# Mutating a nanobody against a Nocardia phosphopantetheine-binding protein

The target was a phosphopantetheine-binding protein from Nocardia, possibly a single domain of it: MANETPTFHIVRQRLSEVLQIDETAIEPEAMLLALPGVDSLRLVEVVVRVENDLGVSLLNQEESLLKVRTVADLADLAELTERSR

The starting nanobody, numbered sequentially along its chain: QVQLQESGGGLVQAGGSLRLSCAASGGTLSNYNMGWFRQAPGKEREFVAASREKYGSSYYADSVRGRFTISRDNAKNTVYLEMNSLKPEDTAVYYCAAVDPGSFGIGSPDDFDFWGQGTQVTVSS

Backbone model:
Amino acid sequence: MANETPTFHIVRQRLSEVLQIDETAIEPEAMLLALPGVDSLRLVEVVVRVENDLGVSLLNQEESLLKVRTVADLADLAELTERSR
Amino acid sequence: QVQLQESGGGLVQAGGSLRLSCAASGGTLSNYNMGWFRQAPGKEREFVAASREKYGSSYYADSVRGRFTISRDNAKNTVYLEMNSLKPEDTAVYYCAAVDPGSFGIGSPDDFDFWGQGTQVTVSS
Repeated sequence: MANETPTFHIVRQRLSEVLQIDETAIEPEAMLLALPGVDSLRLVEVVVRVENDLGVSLLNQEESLLKVRTVADLADLAELTERSR
Repeated sequence: QVQLQESGGGLVQAGGSLRLSCAASGGTLSNYNMGWFRQAPGKEREFVAASREKYGSSYYADSVRGRFTISRDNAKNTVYLEMNSLKPEDTAVYYCAAVDPGSFGIGSPDDFDFWGQGTQVTVSS
């Protein structure tokens, strides 16, 4: 039943590493700002690592980033950006 | 383009249950993120529940979590909202909505492109 995409897996892995939390605690609809250990600097680091993994630019998409609330939102933005390059 | 038609609304006593249906035509529901919204008189349309197809996940407004369930029947090309423990505050017109899963965001009316006409739910005290 895994609906996980490669991009979702990357985002979850980088969240796990940077926040030092178990990947199993990172569900698609989990709110990014409610994840244990989160702060703005750590989220920026996650995004940078995802950018490097995928070869995309995300931090410059200010309007889109304002819509990102959950782990799935971030993964979907990253995937959409990857497909548009 | 997909067209959506809600049904199953009506009058129900507080504490009762109701199941809303949203039948799709002109498109296949498994290709869309689906949502339910509601609008009470004099209020703005508000989020109720969404189903994100890509992850097989569901998200609910706090006011309905534990009482409402969104589900899909892909064979019937229909999405449902099962509503239990209904309260007078749930009285509203309920709308089904859809968006191509290639976009992101599912918590706001602005995130959805296709809308049904709505079905009235009235919960009497």

All structures and binding outcomes here were predicted from modeled complexes, and none was measured.

1. We begin in the binder's CDR3, with F to Y at position 104, S to F at 108 and D to Q at 111. F104 lay against the target's S64, K67, V68, D76 and L77, S108 had no steady partner, and D111 grazed the target's K67. Together the mutations rendered the binder more potent in the prediction, making this design the incumbent, our best so far. Y104 hydrogen-bonded to the target's S64 and reached L80, F108 settled against K67 and R69, and Q111 touched K67. The binder's G105 backbone also gained a hydrogen bond to the target's D73, and its D110 a salt bridge to K67. Broader coverage probably helped, though the round could not apportion credit.

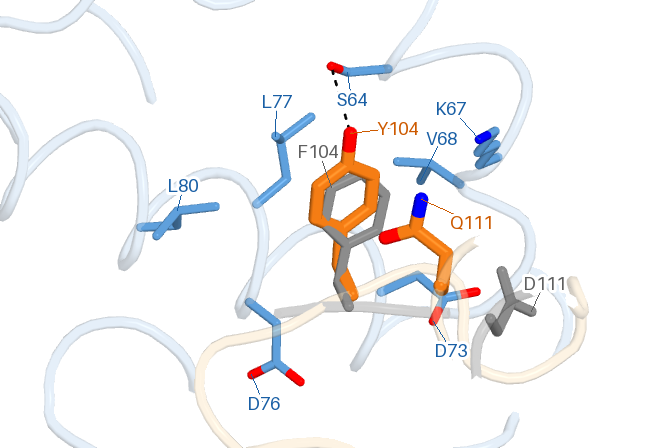
F104Y and D111Q near the target's S64, K67 and L80, with old side chains gray, new ones orange and target residues blue. Here and below, any dashes link polar atoms that lie close in one sampled model; the text goes by what most predictions agree on, which may be fewer bonds.

2. Next came Y to N at position 59, in CDR2, and G to K at 107. Y59 rested on the target's E29, M31 and T70 and hydrogen-bonded to R69, while G107 had no lasting contact. Versus the incumbent, the pair was predicted to bind far worse. No reliable pose emerged. Losing the broad ring may have been responsible, or perhaps the loop needed its flexible glycine.

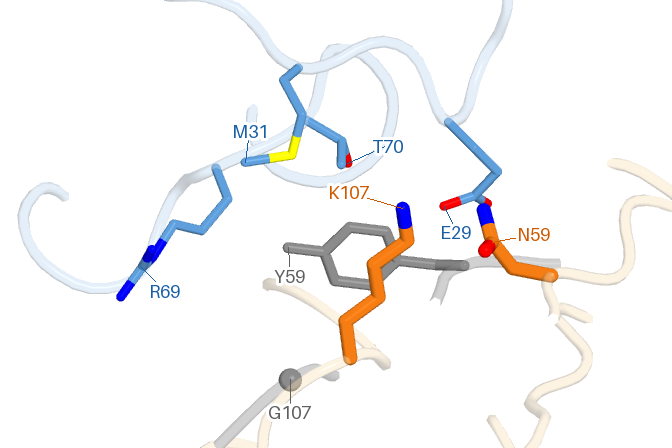
Y59N and G107K with the target's E29, M31, R69 and T70.

3. This round changed S to I at position 57, where the serine touched and hydrogen-bonded to the target's E29. The prediction marked it as probably a much worse binder. The complex could not be modeled with confidence. Isoleucine has no hydroxyl, and likely crowded a carboxylate with a greasy branch.

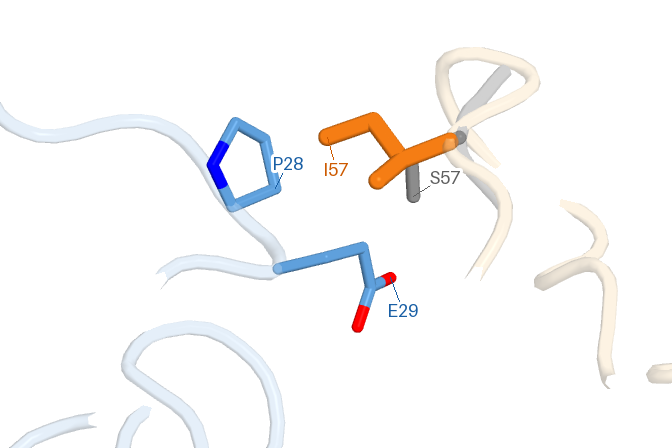
S57I beside the target's P28 and E29.

4. One residue along, S became A at position 58, which only brushed the target's E29. This left predicted potency about the same, and the incumbent stayed. Alanine brushed E29 too, suggesting that this hydroxyl contributed little.

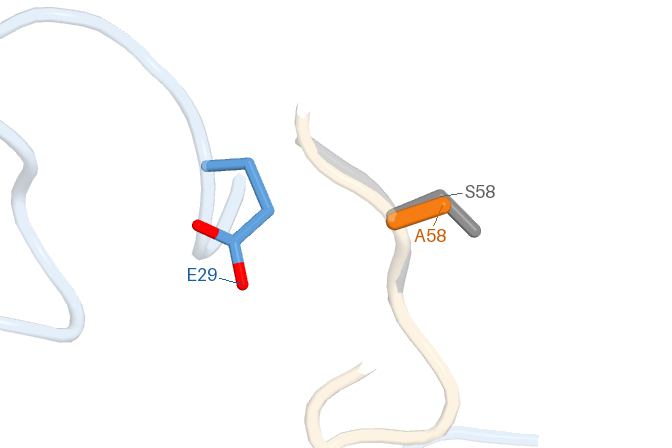
S58A beside the target's E29.

5. Back in CDR3, F became I at position 108, where the ring lay against the target's K67 and R69. Versus the incumbent, the variant was expected to bind worse. Isoleucine kept K67 but missed R69, and the binder's D110 and Q111 both lost their hold on K67. A flat aromatic face suits long, positively charged side chains, and may also have held K67 in place for those neighbors.

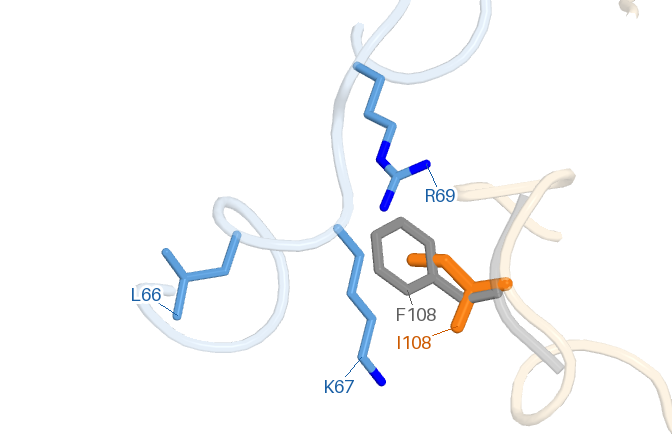
F108I with the target's L66, K67 and R69.

6. This round combined S to H at position 57, Y to S at 59 and Y to L at 104. S57 and Y59 both met the target's E29, with Y59 extending to M31, R69 and T70, while Y104 spanned the patch from S64 to L80. The modeled verdict was probably a far weaker binder. There was no trustworthy pose. Both loops had lost a ring and its hydrogen bond, so no single mutation could be blamed.

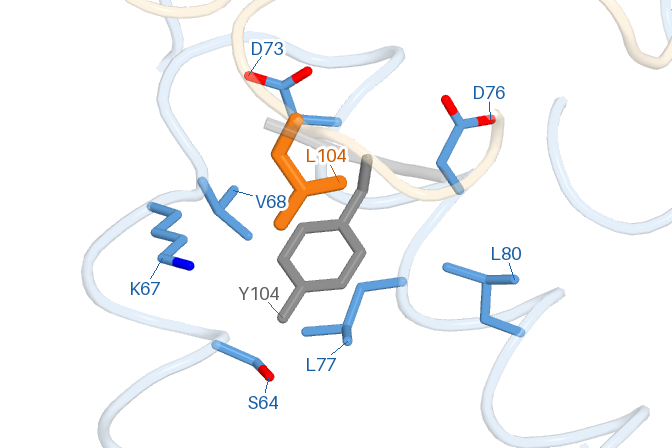
Y104L among the target's S64, K67, D76, L77 and L80.

7. In CDR2, K became R at position 54 and G became R at 56. K54 formed salt bridges with the target's D76 and E79, and G56 had no regular partner. The pair raised predicted potency and became the incumbent. R54 kept the bridges and touched the target's T5, though it approached the like-charged R83, while R56 just reached N3. Extra positive charge plausibly suited this acidic surface, but the round did not separate the mutations.

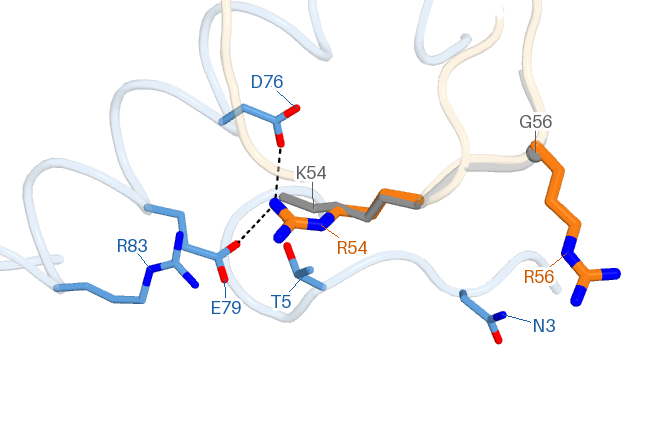
K54R and G56R with the target's N3, T5, D76, E79 and R83.

8. Then came S to N at position 57, Y to I at 104 and I to N at 106. S57 hydrogen-bonded to the target's E29, Y104 hydrogen-bonded to S64 and covered residues including L77 and L80, and I106 skimmed D73. Against the incumbent, predicted binding was far worse. The model found no dependable arrangement. As in round 6, the small serine and the tyrosine were replaced together, and either loss might have sufficed.

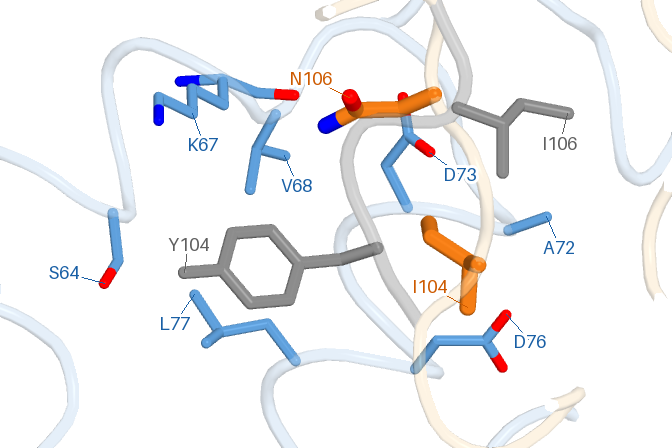
Y104I and I106N with the target's S64, K67, D73 and L77.

9. Here Y became S at position 55, and S became Y at 103. Y55 nestled against the target's E4, F8, P28 and A72 and hydrogen-bonded to D76, which S103 scarcely reached. The computation rated this as probably a much poorer binder. Its placement on the target was uncertain. Serine could hardly have filled the ring's space, although added bulk at 103 may also have interfered.

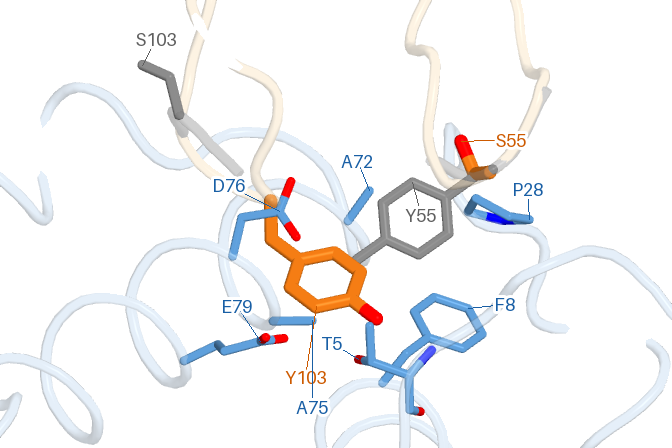
Y55S and S103Y with the target's F8, P28, A72 and D76.

10. Position 55 then changed alone, from Y to L, replacing the ring that met the target's F8, P28, A72 and D76. This rendered the binder far less potent in the prediction. Again no credible pose appeared. Hydrophobicity alone was evidently insufficient: the site seemed to want the ring's shape, its hydrogen bond to the target's D76, or both.

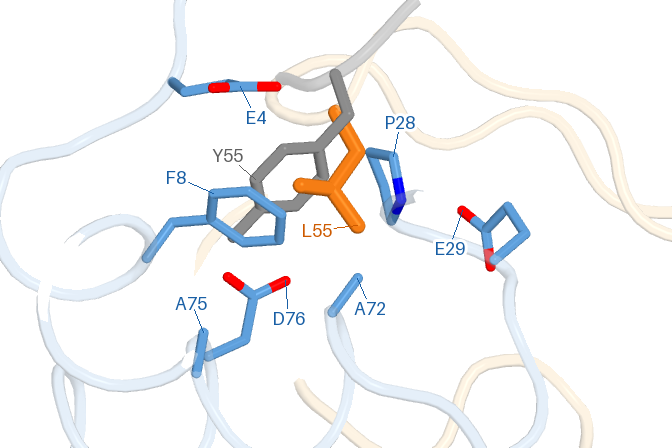
Y55L with the target's F8, P28, A72 and D76.

11. R returned to K at position 54, where arginine touched the target's T5 and bridged D76 and E79, close to R83. Versus the incumbent, the variant was predicted to bind about equally well, and it was not adopted. Lysine kept T5 and the salt bridges, while the binder's R56 sat more firmly against the target's N3. Either positive residue apparently served, which pointed to R56 as the source of round 7's gain.

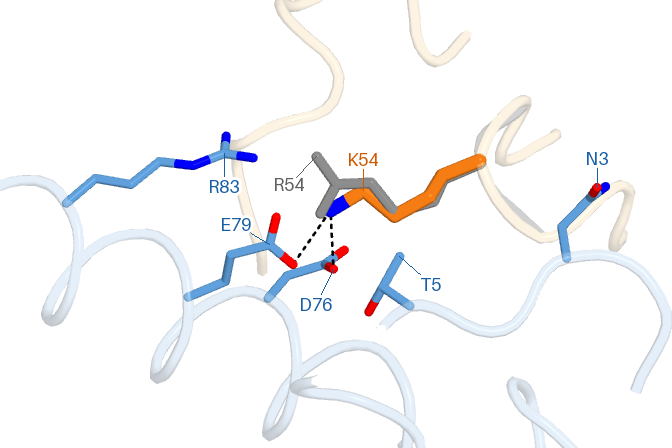
R54K with the target's T5, D76, E79 and R83.

12. This round took R to E at position 54 and G to S at 102. R54 paired with the target's D76 and E79, and G102 lightly touched D76. The forecast was probably a far worse binder. No convincing complex formed in the model. Glutamate would have faced acidic residues, making repulsion the likely cause, though the serine was never tested alone.

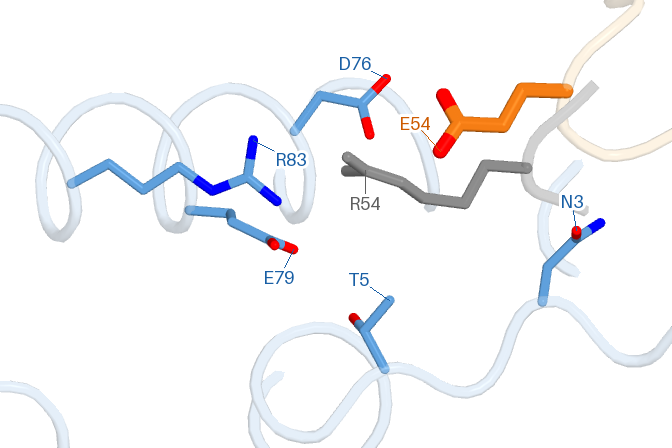
R54E with the target's D76, E79 and R83.

13. At position 56, R became Y, replacing a side chain that only grazed the target's N3. The mutation sharply lowered predicted potency. The pose became unreliable, which so slight a contact did not explain. Arginine's charge or flexibility may have mattered more than its direct contact.

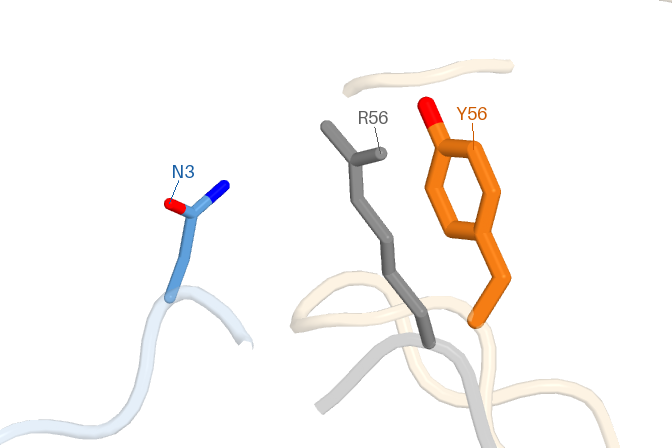
R56Y near the target's N3.

14. At position 106, I became L, at a spot in marginal contact with the target's D73. Compared with the incumbent, it was predicted to bind better, and it took over. Leucine touched D73 just as lightly, so the contacts offered no explanation. Moving the branch away from the backbone may have eased the loop's shape.

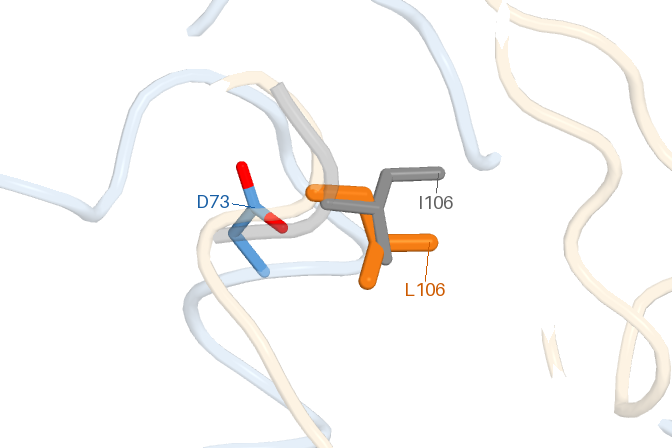
I106L near the target's D73.

15. Next were R to G at position 56, G to L at 102 and Y to P at 104. R56 brushed the target's N3, G102 brushed D76 and L80, and Y104 covered S64, K67, D73, D76, L77 and L80. The prediction labeled this as probably a much weaker binder. L102 reached the target's D76, E79, L80 and R83, but P104 retained only K67, and G56 held nothing steadily. The binder's G105 gained a backbone hydrogen bond with the target's K67, while its R54, Y59 and Q111 lost contacts. Losing the tyrosine and arginine probably outweighed anything leucine offered.

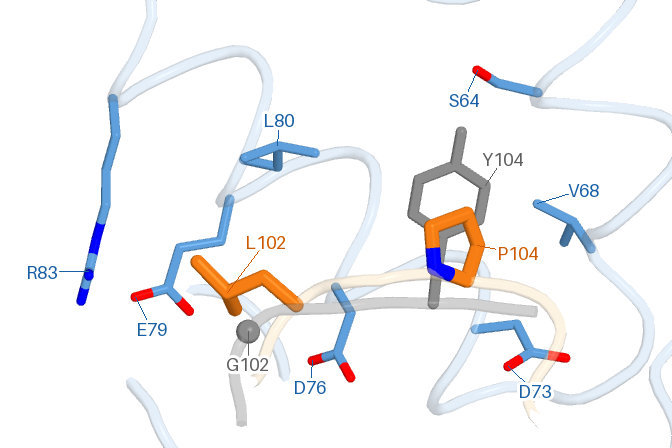
Y104P and G102L with the target's S64, D76, E79, L80 and R83.

16. In CDR2, R became F at position 52. The arginine formed salt bridges with the target's E29, D73 and D76, hydrogen-bonded to T70 and lay against A72. The swap made the binder far less potent by prediction. It yielded no secure pose, presumably because a neutral ring left that acidic cluster without a countercharge.

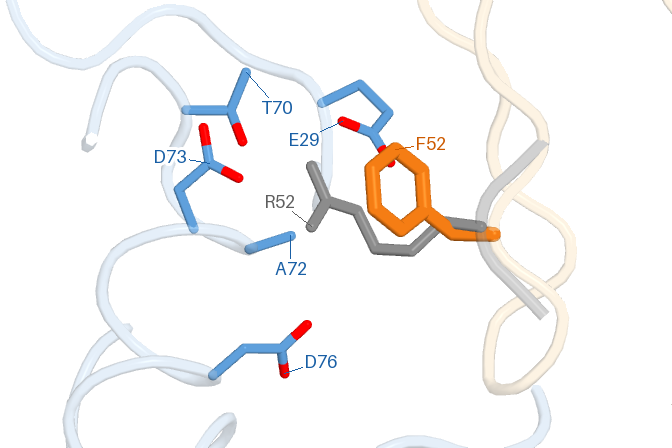
R52F with the target's E29, T70, D73 and D76.

17. At position 102, G became I, where glycine had only skirted the target's D76 and L80. Versus the incumbent, this was expected to bind better, and it was carried forward. Isoleucine lay along the target's E79, L80 and R83, although the binder's R52 lost its bridge to D76. Filling space beside L80 and the carbon stems of its charged neighbors likely repaid that loss. Leucine had reached the same patch in round 15, where the accompanying mutations may have masked a benefit.

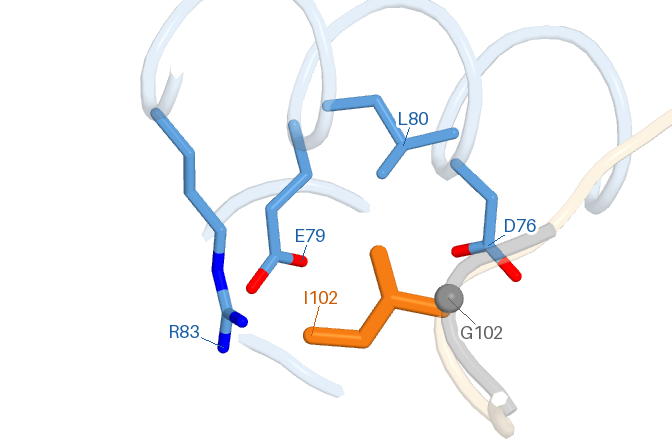
G102I with the target's D76, E79, L80 and R83.

18. This round paired Y to R at position 55 with I to Y at 102. Y55 met the target's F8, P28, A72 and D76, and I102 met E79, L80 and R83. The modeled result was probably a worse binder, so the incumbent stayed. R55 bridged the target's D76 and E79 and made a backbone hydrogen bond with N3, but lost P28, while Y102 kept only R83. The binder's R52 and Y104 regained the target's D76, but R54 lost T5 and Y104 lost D73. The new salt bridges apparently did not offset the lost nonpolar contact, though neither mutation was isolated.

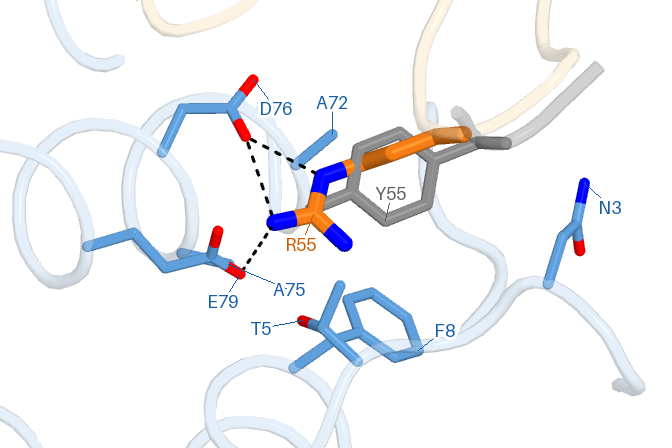
Y55R with the target's N3, F8, A72, D76 and E79.

The best design overall came from round 17 and carried K54R, G56R, G102I, F104Y, I106L, S108F and D111Q. It was predicted to bind far better than the start, with a confidently modeled interface. Its sequence was: QVQLQESGGGLVQAGGSLRLSCAASGGTLSNYNMGWFRQAPGKEREFVAASRERYRSSYYADSVRGRFTISRDNAKNTVYLEMNSLKPEDTAVYYCAAVDPISYGLGFPDQFDFWGQGTQVTVSS

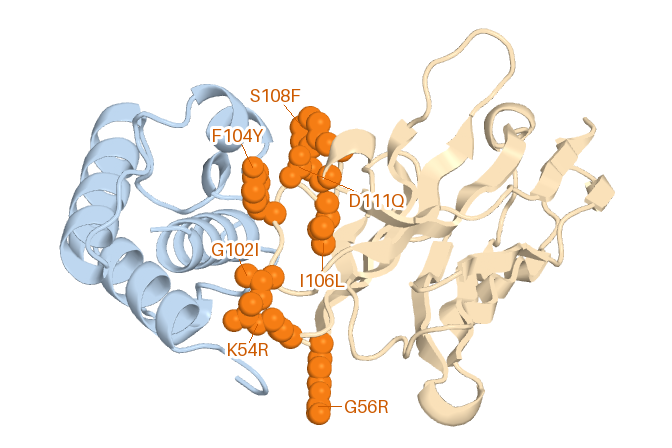
The whole final complex, with the target pale blue, the binder pale orange and side chains that differ from the start as orange spheres.

So what did this target want? In CDR2, the predictions favored positive charge facing its acidic residues: the binder's R52 against E29 and D73, R or K at 54 against D76 and E79, and R56 near N3. They favored tyrosine at 55 against the target's F8, P28, A72 and D76, and a small serine at 57 for E29. Tyrosine at 59 covered the target's M31 and T70, though it was only ever replaced in combination.

In CDR3, the predictions favored isoleucine at 102 beside the target's L80, leucine at 106, and an aromatic ring at 108 against K67 and R69, with the binder's D110 and Q111 also holding K67. Tyrosine at 104 linked the target's S64 to its L77 and L80, and every combination that removed it fared far worse. The predictions argued against neutralizing position 52, making 54 acidic, putting tyrosine at 56, enlarging 57, or trading the interface's aromatic rings for smaller side chains.